The target is a VOC family protein from Bacillales.

Target sequence: MSRVVHFEIEAKDPEKKMAFYKDVFGWEFQEMMEGYWSVITGPAEDEGIDGGIMKAASEDAVRTINTIKVENLDEYLGKVEQAGGKVTSEKMDIPEVGVFAYCEDIDGLSFGVIEFTAIA

Starting minibinder: SRKERVKRILLYFMSEEVLDEVERKIKELIRAGKTDDEIVIEMMALVFKKEGGKGPPPNIPAKHILLKRVLKVFVKILRAE

Predicted starting complex, target first:
């Protein structure tokens, strides 16, 4: 089974967006670098996922981008292409930790795919 | 050792100088009674500020996800010492 394990919010105005989610849902945010914040949606032991938020490249690019965990990245990148999607980035491979790539589905919606390596 | 292996992995994300600072600060935060989650959040921010200021390519989420995963293990190792 391949679950969504992370989300990214691309926002028109990240400060206002963060204030909204903090006010309504109690989310917390930590600036990681200029223009990118981690999004903490609850304690790590609770059900759910955490994410990130950044400024959208344009006002028309406001969206959420999901990252899907898979057991084998190369296998699933092949499945994405066979099903009519695209692999849109180079692989980011960190030995002994994991490998990630961006894709687009049949409608051009961006998503990430990640394979984790067990950290002994 | 397991600690040495995890430290080698962390060097994919940061310099040796920053890793030494991270280890020292984690130990300080453990003594201060911080939770693993709090410590990981703080160290993520520290590393991104020191190493991520070069405007990382479109792989920010990958670094975020993967570094968080390795830091969680490192904090547990240091707490068990």
């Amino acid at each position: 089974m391949s679950r969504v394990v992370h989300f990214e919010i691309e926002a028109k105005d990240p400060e206002k967006k963060m204030a909204f989610y903090k006010d309504v849902f109690g989310w917390e945010f930590q600036e990681m670098m200029e223009g990118y914040w981690s999004v903490i949606t609850g304690p790590a032991e609770d059900e759910g996922i955490d994410g990130g938020i950044m400024k959208a490249a344009s006002e028309d690019a406001v969206r959420t981008i999901n990252t899907i965990k898979v057991e084998n990245l190369d296998e699933y990148l092949g499945k994405v292409e066979q099903a009519g999607g695209k692999v849109t980035s180079e692989k980011m491979d960190i030995p002994e930790v994991g490998v990630f790539a961006y894709c687009e589905d049949i409608d051009g919606l961006s998503f990430g795919v990640i394979e984790f390596t067990a950290i002994a | 050792s397991r600690k040495e292996r995890v430290k080698r992995i962390l060097l994919y994300f940061m310099s040796e100088e920053v890793l030494d600072e991270v280890e020292r600060k984690i130990k300080e935060l453990i003594r201060a009674g911080k939770t693993d989650d709090e410590i990981v959040i703080e160290m993520m921010a520290l590393v991104f500020k020191k190493e991520g200021g070069k405007g990382p390519p479109p792989n920010i989420p990958a670094k975020h996800i993967l570094l968080k995963r390795v830091l969680k293990v490192f904090v547990k190792i240091l707490r068990a010492e």

All the structures and shifts in binding below come from computation, and none has been measured.

## Mutant 1

The binder changes are K49→D, R69→G and V70→R. K49 grazes target E31 and M32, R69 lies against target F116 and I119, and V70 against target V97 and I119.

Predicted affinity decreases relative to the starting design, which remains the incumbent. R70 hydrogen-bonds to the backbone of target V97 and T117, but G69 makes no lasting contact. Glycine uncovers a hydrophobic patch and tends to destabilize helices, making it a plausible culprit.

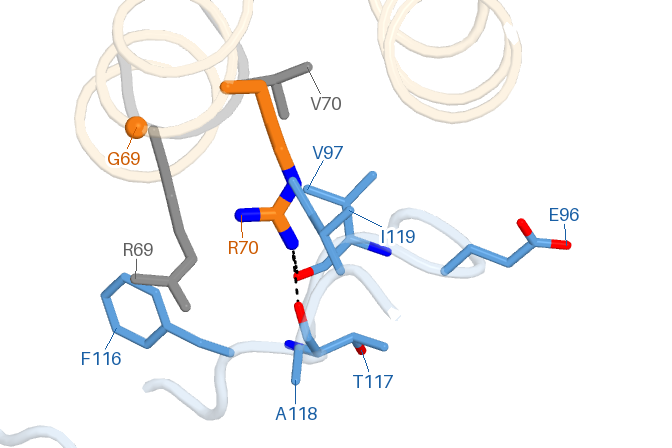
V70→R and R69→G near target V97, F116, T117 and I119, with old side chains gray, new ones orange and target residues blue. Throughout, dashed lines are the polar contacts of just the one model drawn; some don't hold up in repeat predictions, and the text doesn't count them.

## Mutant 2

Next come N59→E, I65→N and L66→W. N59 touches target M92. I65 sits against target H6, T67, I114 and F116, and L66 against target I94, V97, G98, I114 and F116.

Predicted affinity declines sharply, and the model cannot place the binder reliably. A polar amide beside a bulky indole probably suits this hydrophobic stretch of the target's sheet poorly.

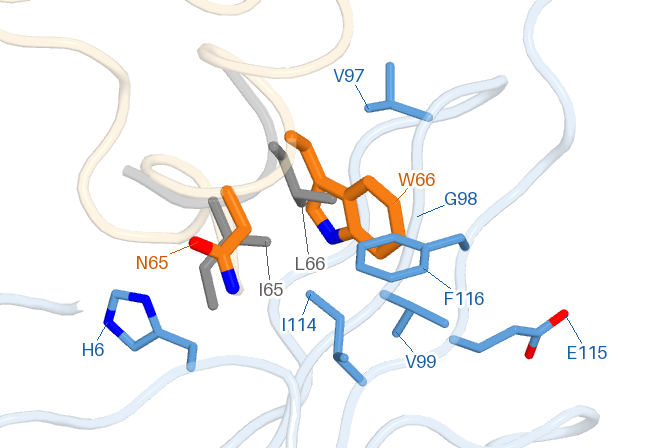
L66→W and I65→N laid onto the earlier design's pose, near target H6, V97, I114 and F116.

## Mutant 3

This one carries F13→Y and I65→L. F13 rests on target I94, while I65 occupies the site formed by target H6, T67, I114 and F116.

Against the incumbent, computed affinity is much lower. Y13 still touches target I94, but L65 no longer reaches target T67. The site may need isoleucine's particular branching, although the new hydroxyl at 13 could also be costly.

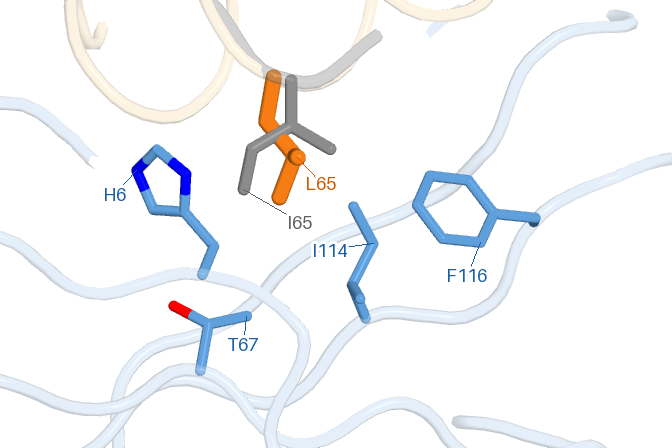
I65→L among target H6, T67, I114 and F116.

## Mutant 4

The changes are R5→K, F13→M and K49→R. R5 brushes target E96 and A120, F13 contacts target I94, and K49 skims target E31 and M32.

Computationally, this mutant binds comparably to the incumbent, which stays. M13 reaches both I94 and V97 on the target, K5 has no persistent contact, and R49 just grazes target M32. Each swap preserves charge or hydrophobicity, which likely explains the tolerance.

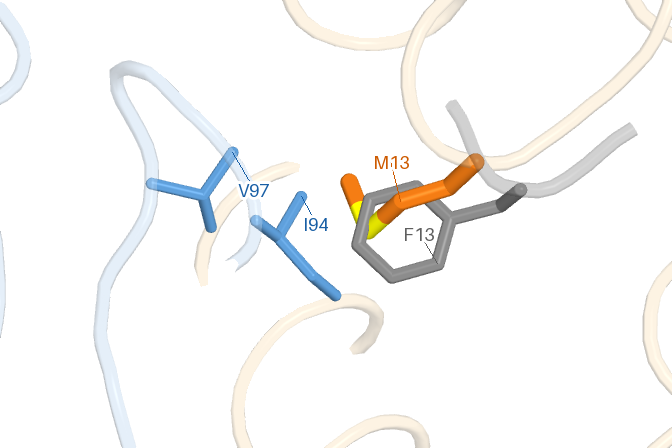
F13→M beside target I94 and V97.

## Mutant 5

Here we have D37→R and L66→E. D37 hydrogen-bonds to the backbone of target A44, near the like-charged target E45. L66 covers target I94, V97, G98, I114 and F116.

Predicted affinity is maintained, and neither change is kept. R37 forms a salt bridge with target D50 and a hydrogen bond to the backbone of target G42. E66 keeps the leucine's partners except target F116, presumably using its methylenes. Better charge pairing at 37 could be masking a penalty at 66.

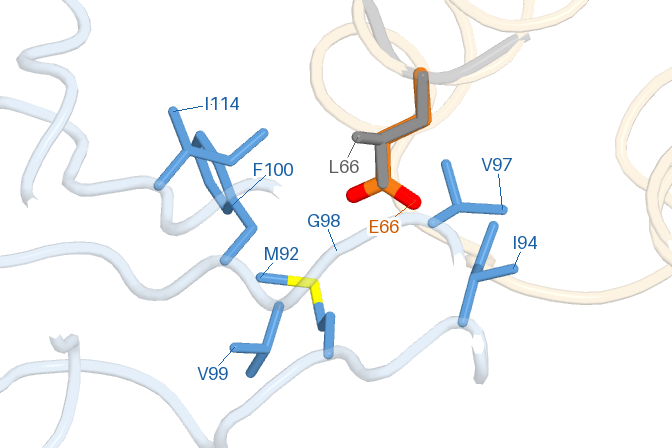
L66→E near target I94, V97, G98 and I114.

## Mutant 6

This mutant pairs H64→Y with V73→T. H64 lies against target H6, Y36 and S38 and hydrogen-bonds to that tyrosine. V73 touches target I119.

Modelled affinity holds steady, so the incumbent stays. Y64 loses the hydrogen bond but adds contact with target M32, perhaps an even trade. T73, shaped much like valine, still meets target I119.

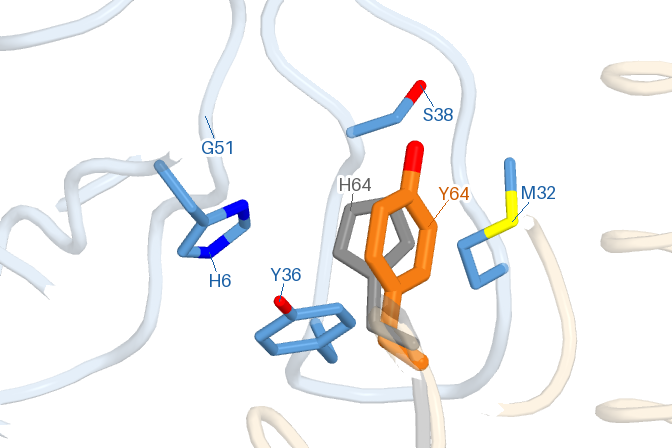
H64→Y among target H6, M32, Y36 and S38.

## Mutant 7

Now take R8→N and M44→I. R8 forms a salt bridge with target E96, and M44 leans on target M32.

Predicted affinity is lower than the incumbent's. The short, neutral N8 loses the salt bridge, the most visible cost. I44 still touches target M32, though its branched side chain may fit less comfortably than a flexible methionine.

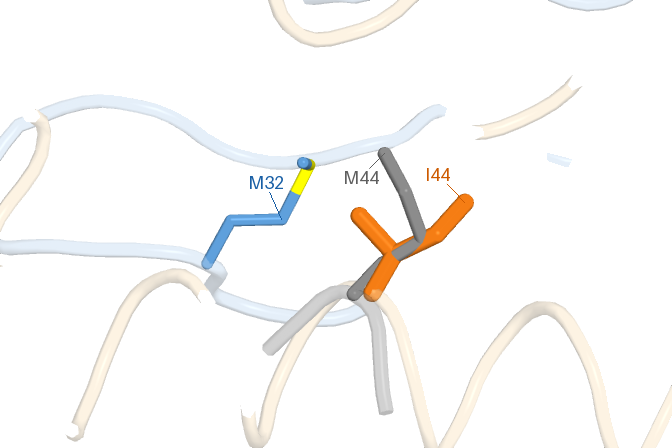
M44→I next to target M32.

## Mutant 8

The changes are D36→N and A62→L. Binder D36 has no consistent target contact, and A62 sits against target M92 and F100.

In the calculation, this mutant binds more favorably and becomes the incumbent, carrying both changes forward. L62 retains the alanine's partners and extends to target D93, I94 and V99, while N36 stays out of contact. Leucine probably fills hydrophobic space that alanine leaves empty, although its effect is not tested alone. Elsewhere, binder Y12 gains a hydrogen bond to target E96, and binder P56 meets target Y36.

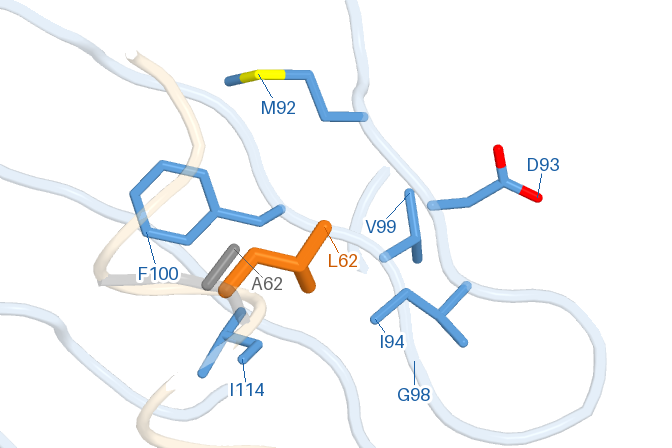
A62→L among target M92, D93, I94, V99 and F100.

## Mutant 9

Next are I9→S, I41→F and F48→A. I9 only skims target E96, V97 and I119. I41 rests on target Q30 and I40, and F48 covers target M32 and M33.

Predicted affinity decreases steeply. F41 keeps its partners and adds a hydrogen bond involving backbone with target Q30, but A48 loses target M33 and S9 remains marginal. Shrinking two hydrophobic side chains may weaken both the interface and the binder's own packing.

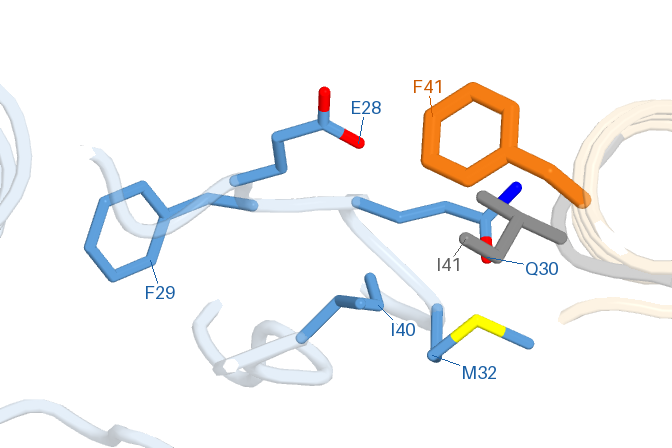
I41→F near target Q30, M32 and I40.

## Mutant 10

This one combines Y12→F and K49→D. Y12 lies on target I94 and P95 and hydrogen-bonds to target E96. K49 shares a backbone-to-backbone hydrogen bond with target M32.

Computed affinity declines substantially. F12 keeps the packing, but both hydrogen bonds disappear, and binder P56 and P57 lose their target contacts. The missing hydroxyl may matter, as may an aspartate near acidic target E31. A restored salt bridge from binder R8 to target E96 does not compensate.

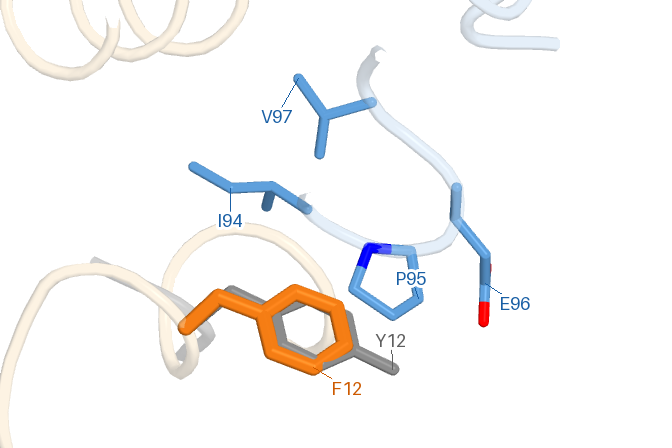
Y12→F beside target I94, P95 and E96.

## Mutant 11

The changes are R5→I and M44→W. In the incumbent, R5 touches target A120 and M44 touches target M32.

Predicted affinity comes out far below the incumbent's. I5 drops out of contact. W44 reaches target S38 as well as M32, while binder H64 loses its hydrogen bond to that serine. The indole may be crowding its neighbors, so a wider footprint need not mean a better fit.

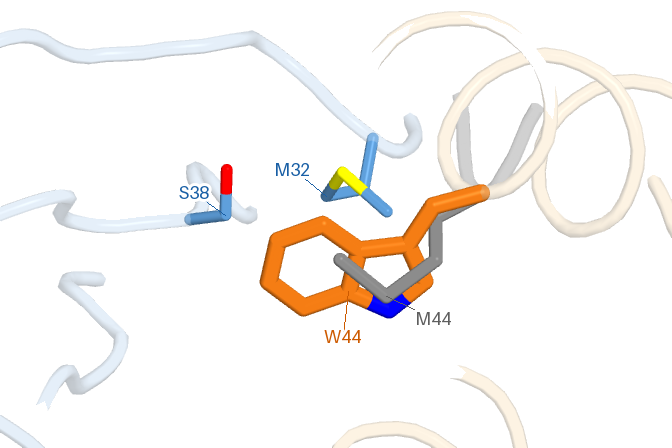
M44→W against target M32 and S38.

## Mutant 12

Here the set is Y12→I, I41→T and K72→M. Y12 engages target I94, P95 and E96, I41 contacts target Q30 and I40, and K72 brushes target A44.

Computationally, this mutant binds much less favorably than the incumbent. I12 retains only target I94, T41 keeps its partners, and M72 has no stable contact. As with phenylalanine, replacing Y12 removes the hydrogen bond to target E96, which suggests that the whole phenol is useful.

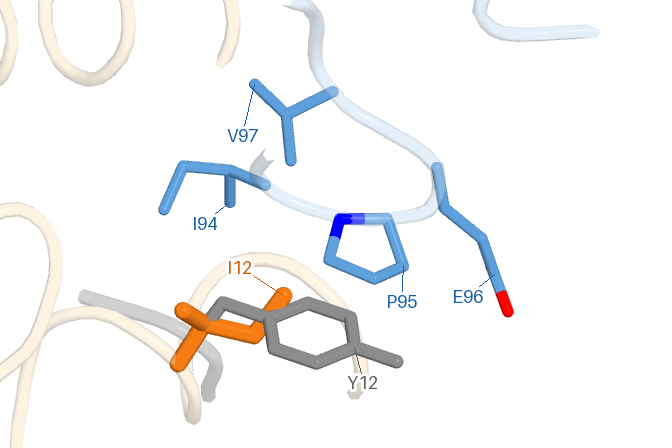
Y12→I near target I94, P95 and E96.

## Mutant 13

This mutant has K54→E, P61→A and K72→R. Binder K54 grazes target E34, P61 contacts target E8, F100 and Y102, and K72 skims target A44.

Predicted affinity increases, and the new incumbent keeps all three changes. A61 still touches target E8 and F100, R72 brushes target A44 and D50, and binder R8 regains its salt bridge with target E96. The contacts explain little, especially as E54 puts a like charge beside target E34. One possibility is that alanine lets the start of the binder's fourth helix settle better.

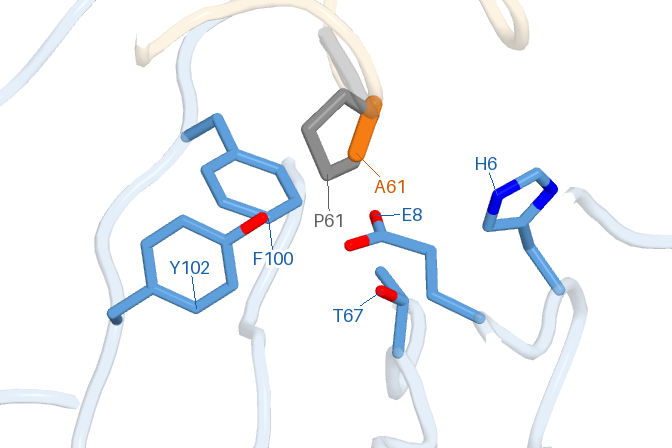
P61→A near target E8, F100 and Y102.

## Mutant 14

Next come I41→V, M44→L and A61→N. I41 sits on target Q30 and I40, M44 on target M32, and A61 on target E8 and F100.

Modelled affinity declines. V41 and L44 keep their partners. N61 hydrogen-bonds to target H6, E8 and Y36 but leaves target F100, and binder H64 loses its bond to target S38. Burying an amide costs desolvation energy that the new bonds may not repay, and the other two swaps could loosen the fit.

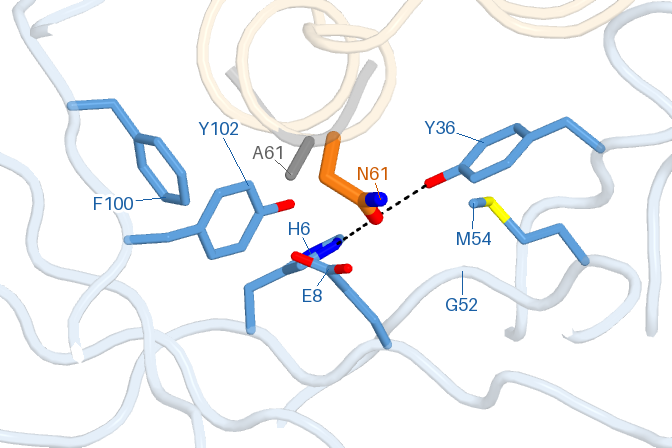
A61→N among target H6, E8, Y36 and F100.

## Mutant 15

The changes are N59→A, I65→T and V70→Y. N59 now only grazes target M92, and V70 just skims target V97 and I119. I65 contacts target H6, T67, I114 and F116.

Predicted affinity is far lower than the incumbent's, and no trustworthy bound arrangement emerges. Threonine keeps isoleucine's branching but is smaller and polar, so it probably underfills the site. The bulk of Y70 may add to the problem.

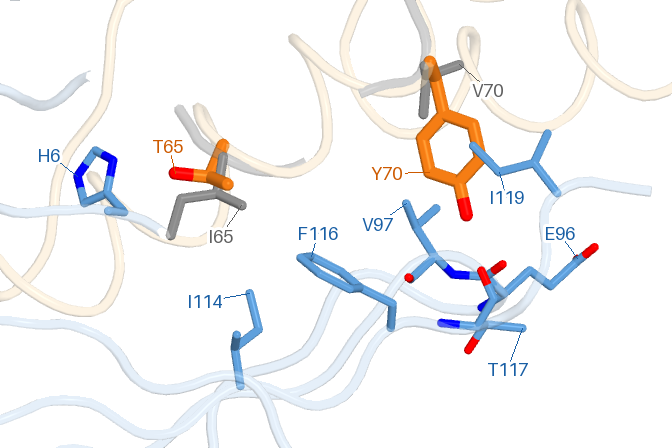
I65→T and V70→Y laid onto the earlier design's pose, near target H6, V97, I114, F116 and I119.

## Mutant 16

Now consider I41→E, E54→Y and I65→E. I41 contacts target Q30 and I40, E54 lies near target E34, and I65 sits in its site beside target I114 and F116.

In the calculation, binding is far less favorable, and the binder's placement is again uncertain. Putting carboxylates on two separate hydrophobic patches is the likely cause, since a charge is expensive to remove from water.

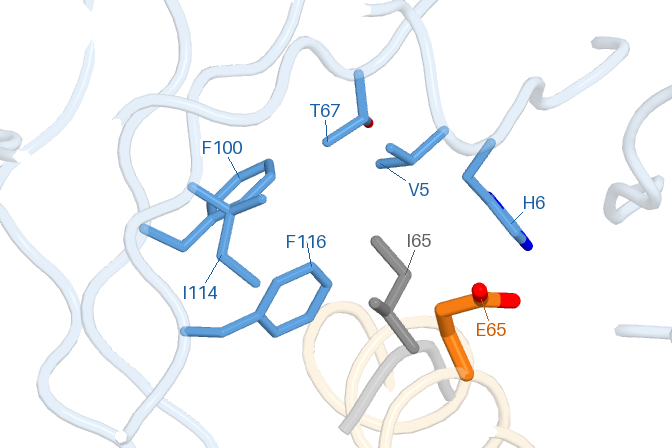
I65→E near target H6, T67, I114 and F116.

## Mutant 17

This one pairs I60→F with H64→F. I60 rests on target M33 and Y36. H64 lies against target H6, Y36 and S38, hydrogen-bonding to the last two.

Predicted affinity decreases. F60 keeps its partners, while F64 adds target M32 but cannot form either hydrogen bond. Since tyrosine also lacks them and is tolerated in mutant 6, those bonds may not be the whole story. A wholly nonpolar ring at 64, or extra bulk at 60, could be responsible.

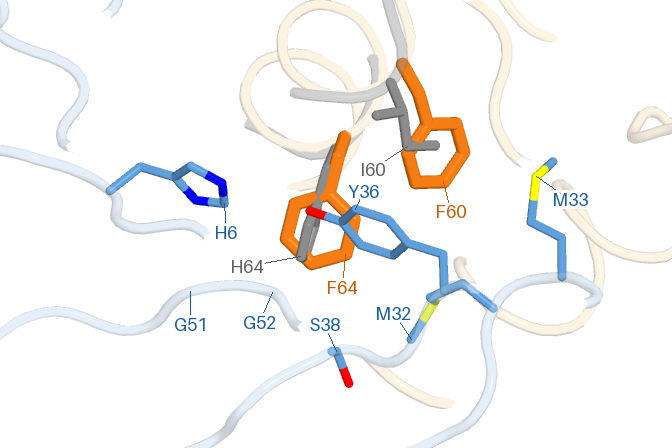
H64→F and I60→F near target H6, M32, M33, Y36 and S38.

## Mutant 18

The changes are A45→F, E54→Q and P58→R. Binder A45 touches target Q30, E54 sits by target E34, and P58 skims target M92 and Y102.

Computed affinity declines, even though Q54 removes the like-charge pairing. F45 extends to target E31, but binder I41 loses target Q30 and binder H64 loses its bond to target S38. R58 stays peripheral. The ring may push the binder's third helix outward, or the loop may miss proline's rigidity.

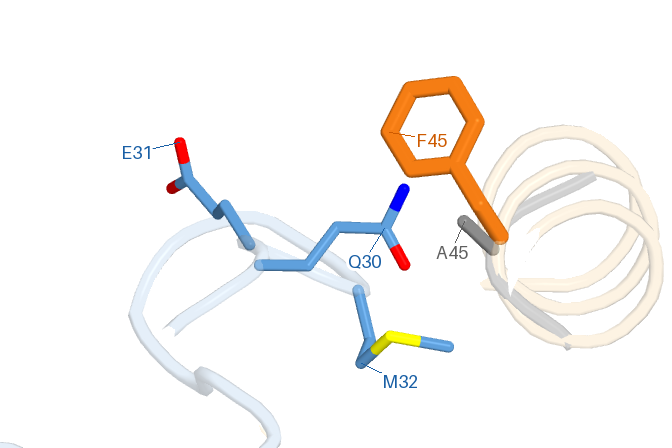
A45→F beside target Q30, E31 and M32.

## Mutant 19

Here we have K49→L, V70→I and R72→I. All three original residues make only glancing contact: K49 with target M32, V70 with target V97 and I119, and R72 with target A44 and D50.

Predicted affinity is much lower than the incumbent's. I70 settles against target V97, L49 stays marginal, and I72 loses contact. Binder Y12 loses its hydrogen bond, and binder P56 and P57 come off the target. The local contacts hardly explain so large a drop, but removing two positive charges facing an acidic target could contribute.

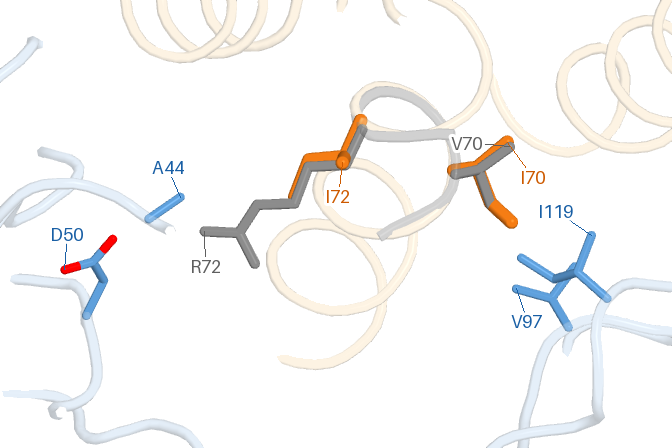
V70→I and R72→I near target A44, D50, V97 and I119.

## The resulting design

Mutant 13 is the best overall, carrying D36→N, K54→E, P61→A, A62→L and K72→R. It is predicted to bind far better than the starting design, with a confidently modelled interface.

Final sequence: SRKERVKRILLYFMSEEVLDEVERKIKELIRAGKTNDEIVIEMMALVFKKEGGEGPPPNIALKHILLKRVLRVFVKILRAE

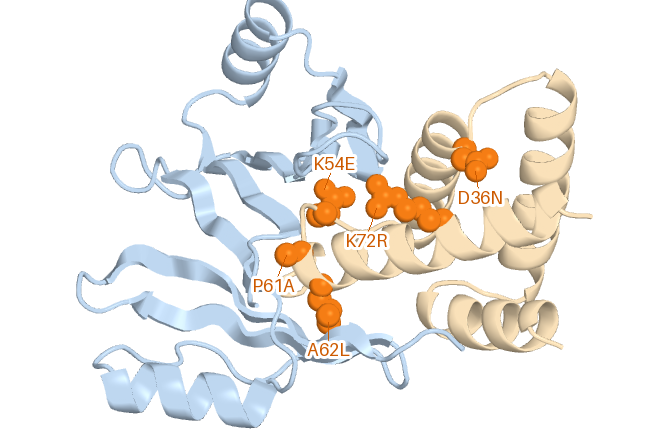
The whole final complex, with the target pale blue, the binder pale orange and the side chains that differ from the start as orange spheres.

## What this target wants

The predictions favor a well-fitted hydrophobic face on the binder's fourth helix, though every mutant combines changes and individual roles remain inferences. The clearest preference is isoleucine at 65, against target H6, T67, I114 and F116: every mutant replacing it fares far worse, even with leucine. Leucine at 62 suits the space around target M92, I94 and F100, and a small alanine suits 61. Binder L66 and R69 extend the cover over target F116, although 66 tolerates glutamate alongside D37→R. Position 64 favors a ring with a polar group, histidine or tyrosine.

On one flank, the models favor binder Y12 over target I94 and P95, a hydrophobic phenylalanine or methionine at 13, and binder R8 and Y12 paired with target E96. On the other, they favor binder I41, M44, A45 and F48 over target Q30, M32, M33 and I40, with positive charges retained at binder 49 and 72.

The predictions argue against polar or charged side chains at binder 41 and 65, bulky rings at 44 and 45, glycine at 69, and trimming F48. They also give little reward to extra hydrogen bonds that come at the expense of existing packing.